# Nanobody mutations against an acyl carrier protein

The target is an acyl carrier protein from Actinomycetes.

Target sequence: MSAASGRPLDRREFADLVRDEIGIDVTEAELDLPFDALTGWDSVHLLSLLVLLEKETGRPLSLPDFLDAGSLAAVHETATR

Starting nanobody, numbered sequentially rather than by an antibody scheme: EVQLLESGGGEVQPGGSLRLSCAASGFTFRDNAISWYRQAPGKQREWVSTILSDGSTLYAESVKGRFTISRDNAKNTLYLQMSSLRAEDTAVYYCAKQNQRSRSAGGGRAFYWGQGTLVTVKP

Every structure and binding effect here is a computer prediction, not a measurement.

## Round 1: Ala33Arg

With the starting nanobody as the reference, what does Ala33Arg in CDR1 do? It ranks far worse. The alanine rests against target Asp32, whereas the arginine variant cannot be placed reliably on the target. A positive charge beside an aspartate sounds attractive, but so long a side chain may simply lack room.

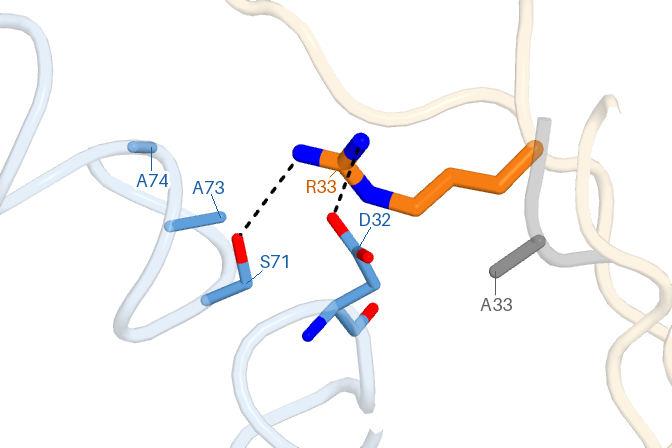
Ala33Arg, with the old side chain in gray, the new in orange, and target Asp32, Ser71, Ala73 and Ala74 in blue. Only one of the repeated predictions is pictured each time, with dashes for its possible hydrogen bonds; the text goes by what most predictions agree on, which may be fewer bonds.

## Round 2: Thr50Ile

How does Thr50Ile in CDR2 fare? Predicted binding is greatly reduced. Thr50 lies against target Leu33 and Pro34, and with isoleucine no convincing complex emerges. Although a nonpolar side chain should suit these neighbors, the added bulk or the missing hydroxyl may spoil the fit.

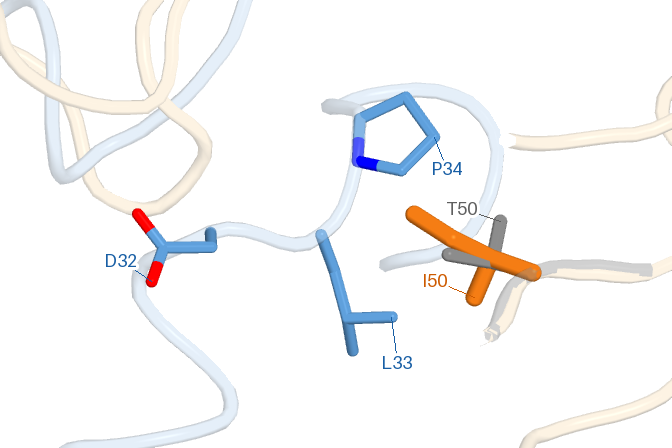
Thr50Ile, superimposed on the reference pose, near target Asp32, Leu33 and Pro34.

## Round 3: Gln100Tyr and Ser102Ile

What if CDR3 takes Gln100Tyr and Ser102Ile together? The pair ranks better and becomes the reference.

Gln100 only grazes target Asp32, Ala73, Ala74 and Glu77. Tyrosine hydrogen-bonds to Asp32 and packs against the two helical alanines, a natural arrangement for a ring with a polar tip. At position 102, serine's hydrogen bond and packing with target Thr78 give way to isoleucine's contacts with target Phe66, Asp68 and Ala69. Binder Arg103 also loses its salt bridge to target Asp68. This round alone cannot divide the credit between the mutations.

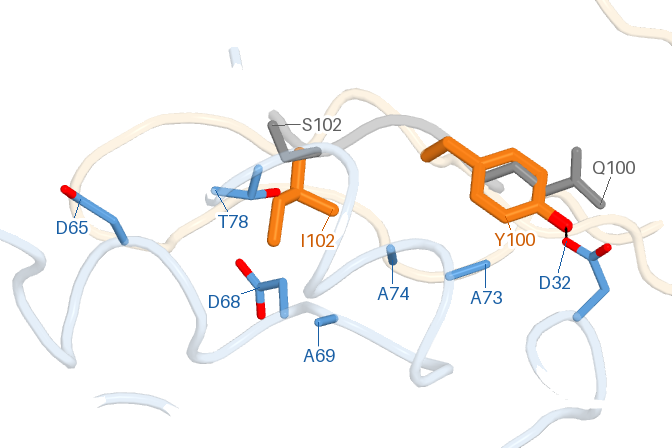
Gln100Tyr and Ser102Ile among target Asp32, Asp68, Ala69, Ala73, Ala74 and Thr78.

## Round 4: Arg109Gly

What follows from removing a CDR3 side chain with Arg109Gly? The predicted effect is positive, and the glycine is carried forward. Neither residue has a lasting contact with the target. Elsewhere, binder Gln98 loses a hydrogen bond to the backbone of target Asp32, and binder Phe111 leaves target Gly70. The contacts therefore do not explain the gain, though glycine might let the loop bend more comfortably.

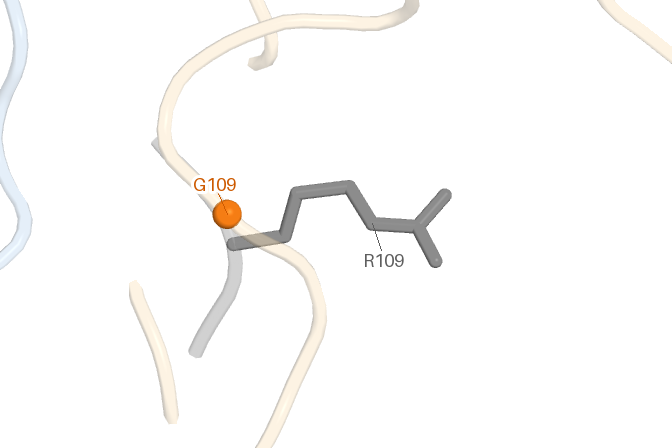
Arg109Gly, with no target residue near enough to draw.

## Round 5: Gln98Phe and Ala110Gln

Where do Gln98Phe and Ala110Gln, both in CDR3, leave the design? They are expected to reduce affinity sharply. In the reference, Gln98 hydrogen-bonds to target Ser71, while Ala110 skims target Asp68, Ala69 and Gly70. The variant has no dependable binding geometry. Phenylalanine's ring cannot supply that hydrogen bond, and glutamine needs more space than alanine, so either mutation could be responsible.

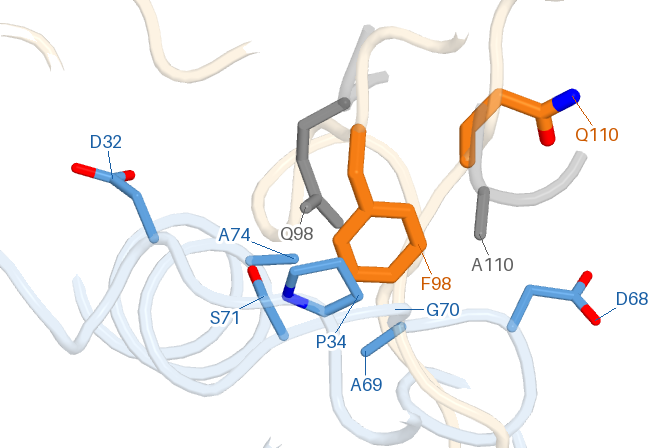
Gln98Phe and Ala110Gln, overlaid on the reference pose, beside target Asp68, Ala69, Gly70 and Ser71.

## Round 6: Ile102Ser

What happens when Ile102Ser restores the starting residue in CDR3? Predicted binding is essentially unchanged, and the reference keeps isoleucine. Ile102 touches target Asp68 here, while serine finds no consistent partner. Since that packing appears dispensable, Tyr100 is the likelier source of the gain in round 3.

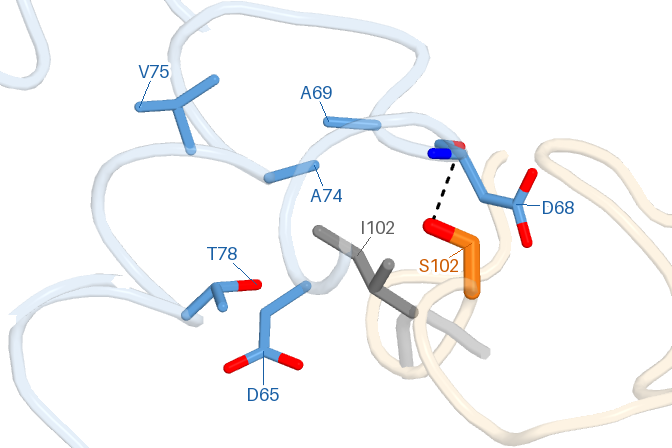
Ile102Ser with target Asp68, Ala69, Ala74 and Thr78.

## Round 7: Gln98Tyr

Does Gln98Tyr, which brings a ring and a hydroxyl into CDR3, help or hurt? It is expected to hurt badly. Tyrosine trades the hydrogen bond to target Ser71 for one to the backbone of target Gly70, and packs against Gly70, Ser71 and Ala74.

However, the nanobody shifts on the target. Binder Leu52 and Tyr100 lose, respectively, their packing and hydrogen bond with target Asp32, and binder Ile102 parts from target Asp68. The ring seems to gain its contacts at the expense of others.

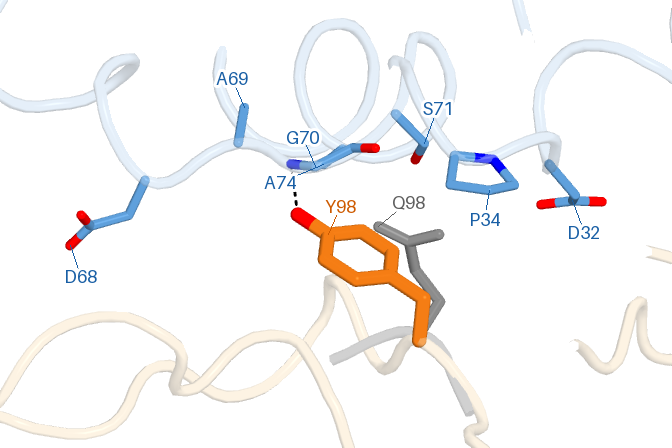
Gln98Tyr amid target Asp32, Asp68, Gly70, Ser71 and Ala74.

## Round 8: Ala33Lys

And Ala33Lys, with its slender, flexible side chain in CDR1? The predicted effect is strongly negative. Alanine now only brushes target Asp32, yet replacing it with lysine leaves no trustworthy model of the complex. As with arginine, either length or charge could be the obstacle.

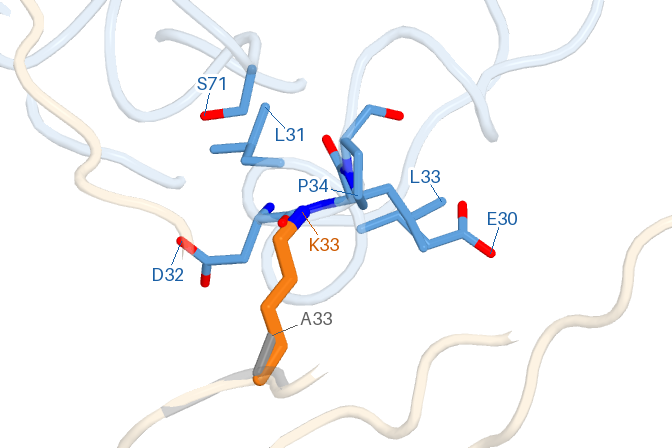
Ala33Lys, placed on the reference pose, near target Glu30, Asp32, Leu33 and Pro34.

## Round 9: Gln98Arg

How does the CDR3 mutation Gln98Arg compare with the reference? It ranks far worse. Where glutamine hydrogen-bonds to target Ser71, the arginine variant settles into no reliable position. Arginine is a capable hydrogen-bond donor, so the site probably also depends on glutamine's smaller size or neutrality.

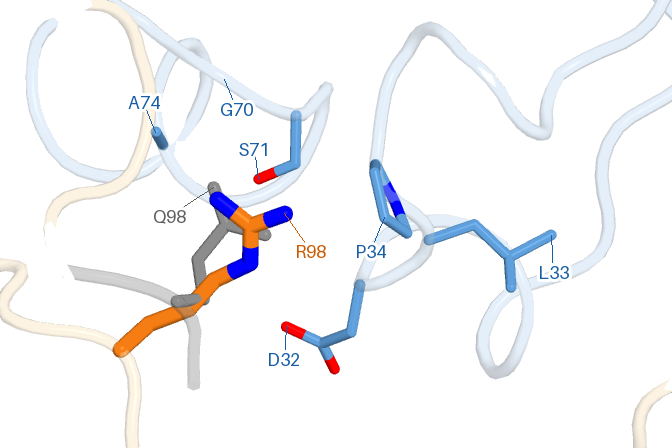
Gln98Arg with target Asp32, Pro34, Gly70, Ser71 and Ala74.

## Round 10: Leu58His

What should we expect from Leu58His in CDR2? Predicted binding is improved, making this variant the reference. Leucine contacts only target Leu33, while histidine keeps that contact and also reaches target Glu30. A polar ring plausibly suits this boundary between a hydrophobic side chain and an acidic one.

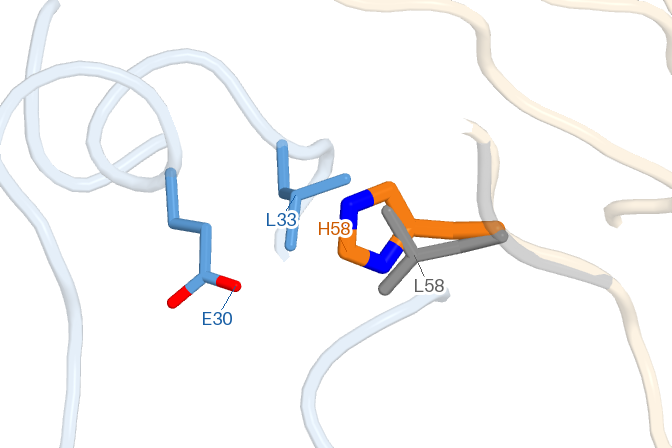
Leu58His beside target Glu30 and Leu33.

## Round 11: Ile102Ser

With His58 in place, what does Ile102Ser do? The variant ranks about level with the reference, so isoleucine stays. Its packing against target Asp68 and Ala69 dwindles, with serine, to a glancing touch on Asp68. Again, these CDR3 contacts seem to contribute little.

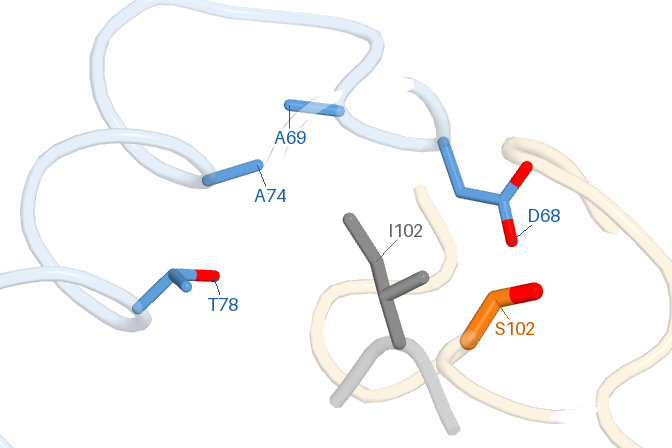
Ile102Ser near target Asp68, Ala69, Ala74 and Thr78.

## Round 12: Thr28Ala

What comes of trimming CDR1 with Thr28Ala? The predicted effect is neutral, and the mutation is not kept. Neither threonine nor alanine engages the target consistently, which fits a position outside the interface.

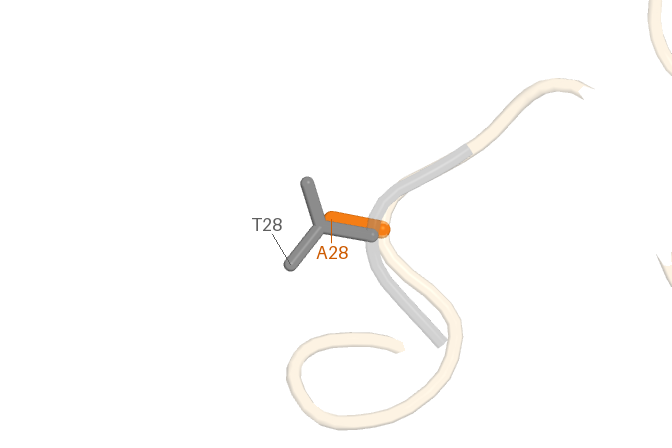
Thr28Ala, with no target residue within drawing range.

## Round 13: Thr50Ser

Suppose CDR2 loses a methyl group through Thr50Ser: what then? Expected affinity stays about the same, and the reference retains threonine. Packing against target Leu33 and Pro34 loosens to slight contact. Set beside Thr50Ile, this suggests that the position accepts a smaller polar residue much more readily than a larger nonpolar one.

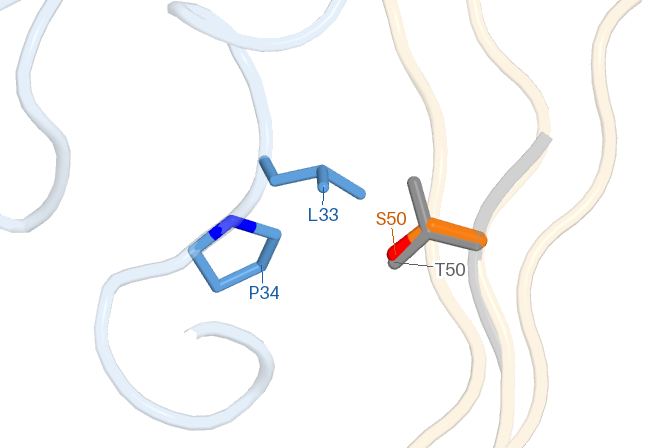
Thr50Ser next to target Leu33 and Pro34.

## Round 14: Ile102Phe and Phe111Trp

How do two enlargements in CDR3, Ile102Phe and Phe111Trp, play out? Together they leave predicted binding about where it is, and neither is adopted. Phe102 lies against target Asp68 and Ala69, as isoleucine does. Trp111 keeps phenylalanine's contact with target Pro34 and adds Gly70, while binder Tyr100 gains a backbone hydrogen bond to target Arg81. There appears to be room for both rings, but extra contacts need not improve a ranking.

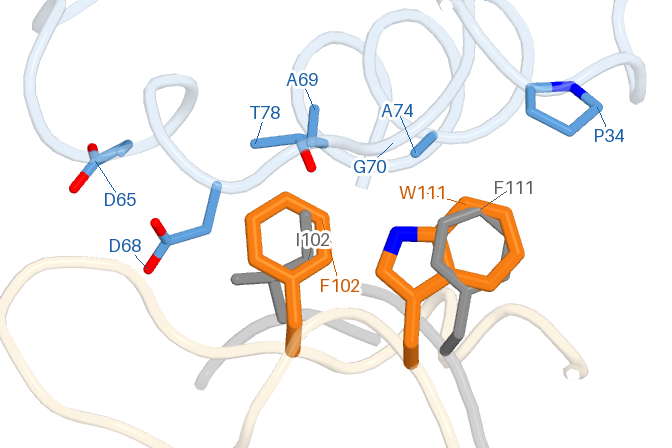
Ile102Phe and Phe111Trp with target Pro34, Asp68, Ala69 and Gly70.

## Round 15: Gln98Ser and Phe111Leu

What about two smaller CDR3 residues, through Gln98Ser and Phe111Leu? This pair is expected to reduce affinity. In the current reference, Gln98 lightly touches target Asp32, Pro34, Gly70, Ser71 and Ala74, of which serine grazes only Asp32. Leucine fails to maintain the contact that Phe111 makes with target Pro34. The interface may be left underfilled, although the loss cannot be assigned to either mutation alone.

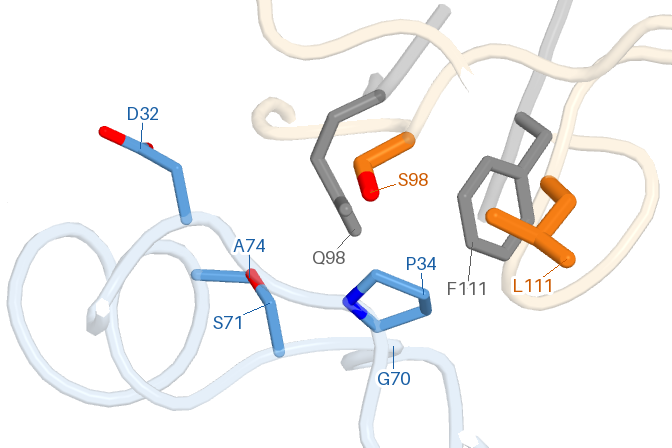
Gln98Ser and Phe111Leu among target Asp32, Pro34, Gly70, Ser71 and Ala74.

## Round 16: Ala33Tyr

Where does Ala33Tyr, an uncharged replacement in CDR1, rank? Far worse than the reference. Tyrosine packs against target Asp32, which alanine scarcely reaches, and binder Phe111 gains contact with target Gly70. These contacts do not account for the drop. Still, arginine, lysine and tyrosine all fare poorly here, which points to size more than charge.

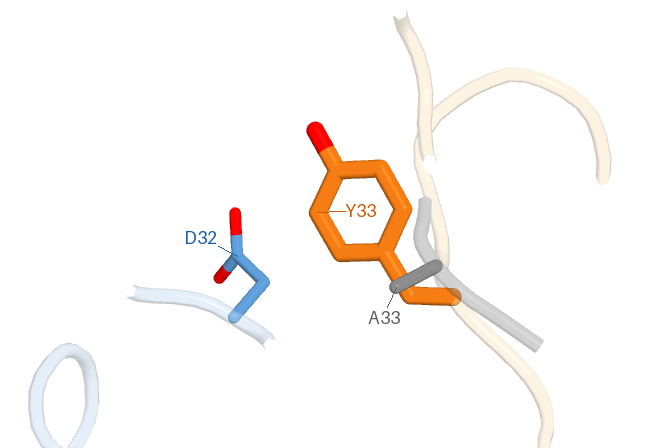
Ala33Tyr beside target Asp32.

## Round 17: Ile102Phe

What does Ile102Phe do on its own? It is expected neither to help nor to hurt, and the reference stands. The ring keeps isoleucine's contacts with target Asp68 and Ala69 and adds Phe66 and Ala74, while binder Phe111 picks up target Gly70. With serine, isoleucine and phenylalanine all ranking alike, this CDR3 position looks permissive.

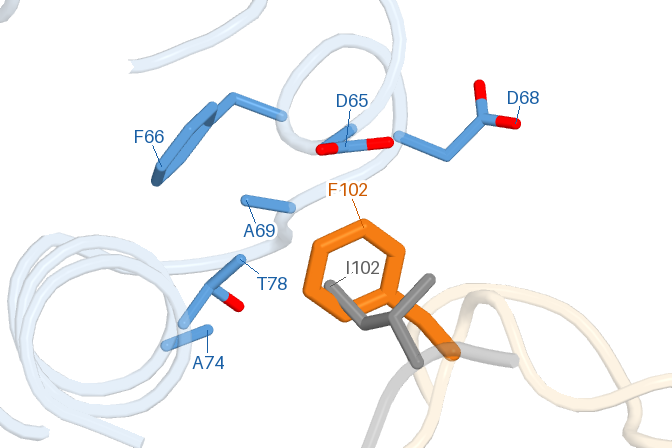
Ile102Phe with target Phe66, Asp68, Ala69 and Ala74.

## Round 18: Gln98Tyr

How does Gln98Tyr behave now that the reference carries His58? Predicted binding is reduced, though by less than in round 7. In place of glutamine's light contacts, tyrosine hydrogen-bonds to the backbone of target Asp68 and Gly70 and rests against Gly70, Ser71 and Ala74. Those additions leave the decline unexplained, but a rigid ring may be costly to accommodate here.

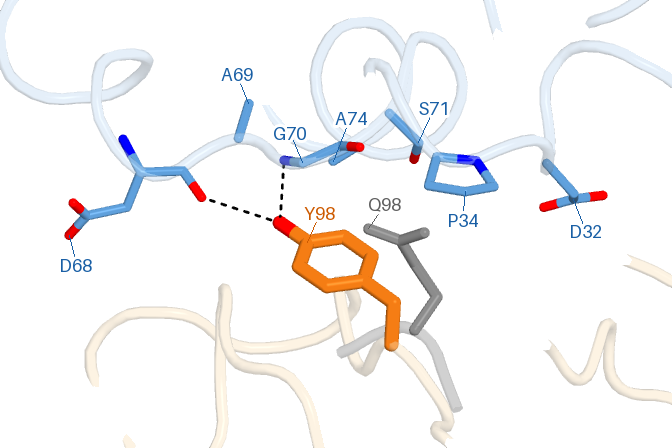
Gln98Tyr near target Asp68, Gly70, Ser71 and Ala74.

## Round 19: His58Tyr

What is the effect of exchanging rings in CDR2 with His58Tyr? The two rank about equally, so histidine remains. Both pack against target Glu30 and Leu33, and tyrosine adds a hydrogen bond to Glu30 without evident benefit. The useful feature may be the one they share, a polar ring spanning both residues.

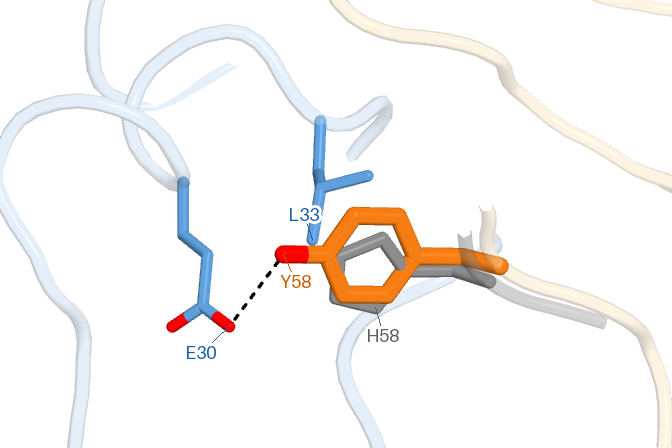
His58Tyr alongside target Glu30 and Leu33.

## The resulting design

The best design overall is the reference from round 10, carrying Leu58His, Gln100Tyr, Ser102Ile and Arg109Gly. It ranks far better than the start, and its interface is predicted with confidence.

Final sequence: EVQLLESGGGEVQPGGSLRLSCAASGFTFRDNAISWYRQAPGKQREWVSTILSDGSTHYAESVKGRFTISRDNAKNTLYLQMSSLRAEDTAVYYCAKQNYRIRSAGGGGAFYWGQGTLVTVKP

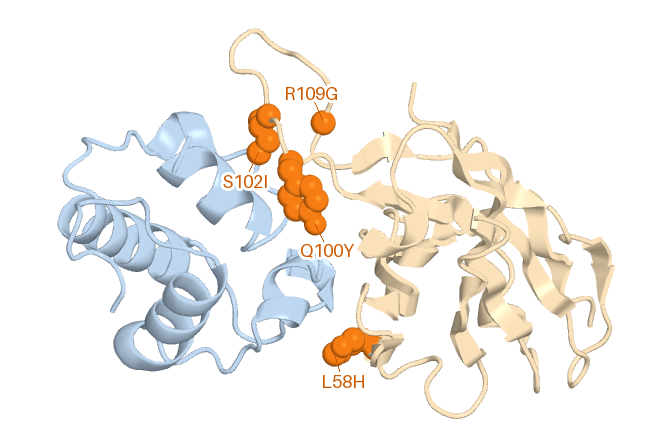
The whole final complex, with the target in pale blue, the nanobody in pale orange and the side chains that differ from the start as orange spheres.

## What does this target want from a binder?

The predictions favor a binder that covers the target from Ala29 to Ala37 and reaches across to Ala73 and Ala74. In the nanobody framework, Tyr37 hydrogen-bonds to target Asp36, and Trp47 lies against target Asp36 and Ala37. Leu52 in CDR2 covers target Ala29, Glu30, Asp32 and Leu33. None of these three is mutated, so their importance is inferred from modelled contacts alone.

Rings with polar groups are favored at two binder positions: tyrosine at 100, linking target Asp32 with the helical alanines, and histidine or tyrosine at 58, over target Glu30 and Leu33. Phenylalanine or tryptophan at binder position 111 maintains contact with target Pro34. Glycine is preferred to arginine at binder position 109, while 28 and 102 tolerate the replacements tried.

The predictions also favor restraint, with alanine at binder position 33, threonine or serine at 50, and glutamine at 98. They argue against large residues at 33, isoleucine at 50, aromatic residues or arginine at 98, and shrinking 98 and 111 together. Where space appears tight, neither a complementary charge nor an extra hydrogen bond seems to make up for a side chain that is too large.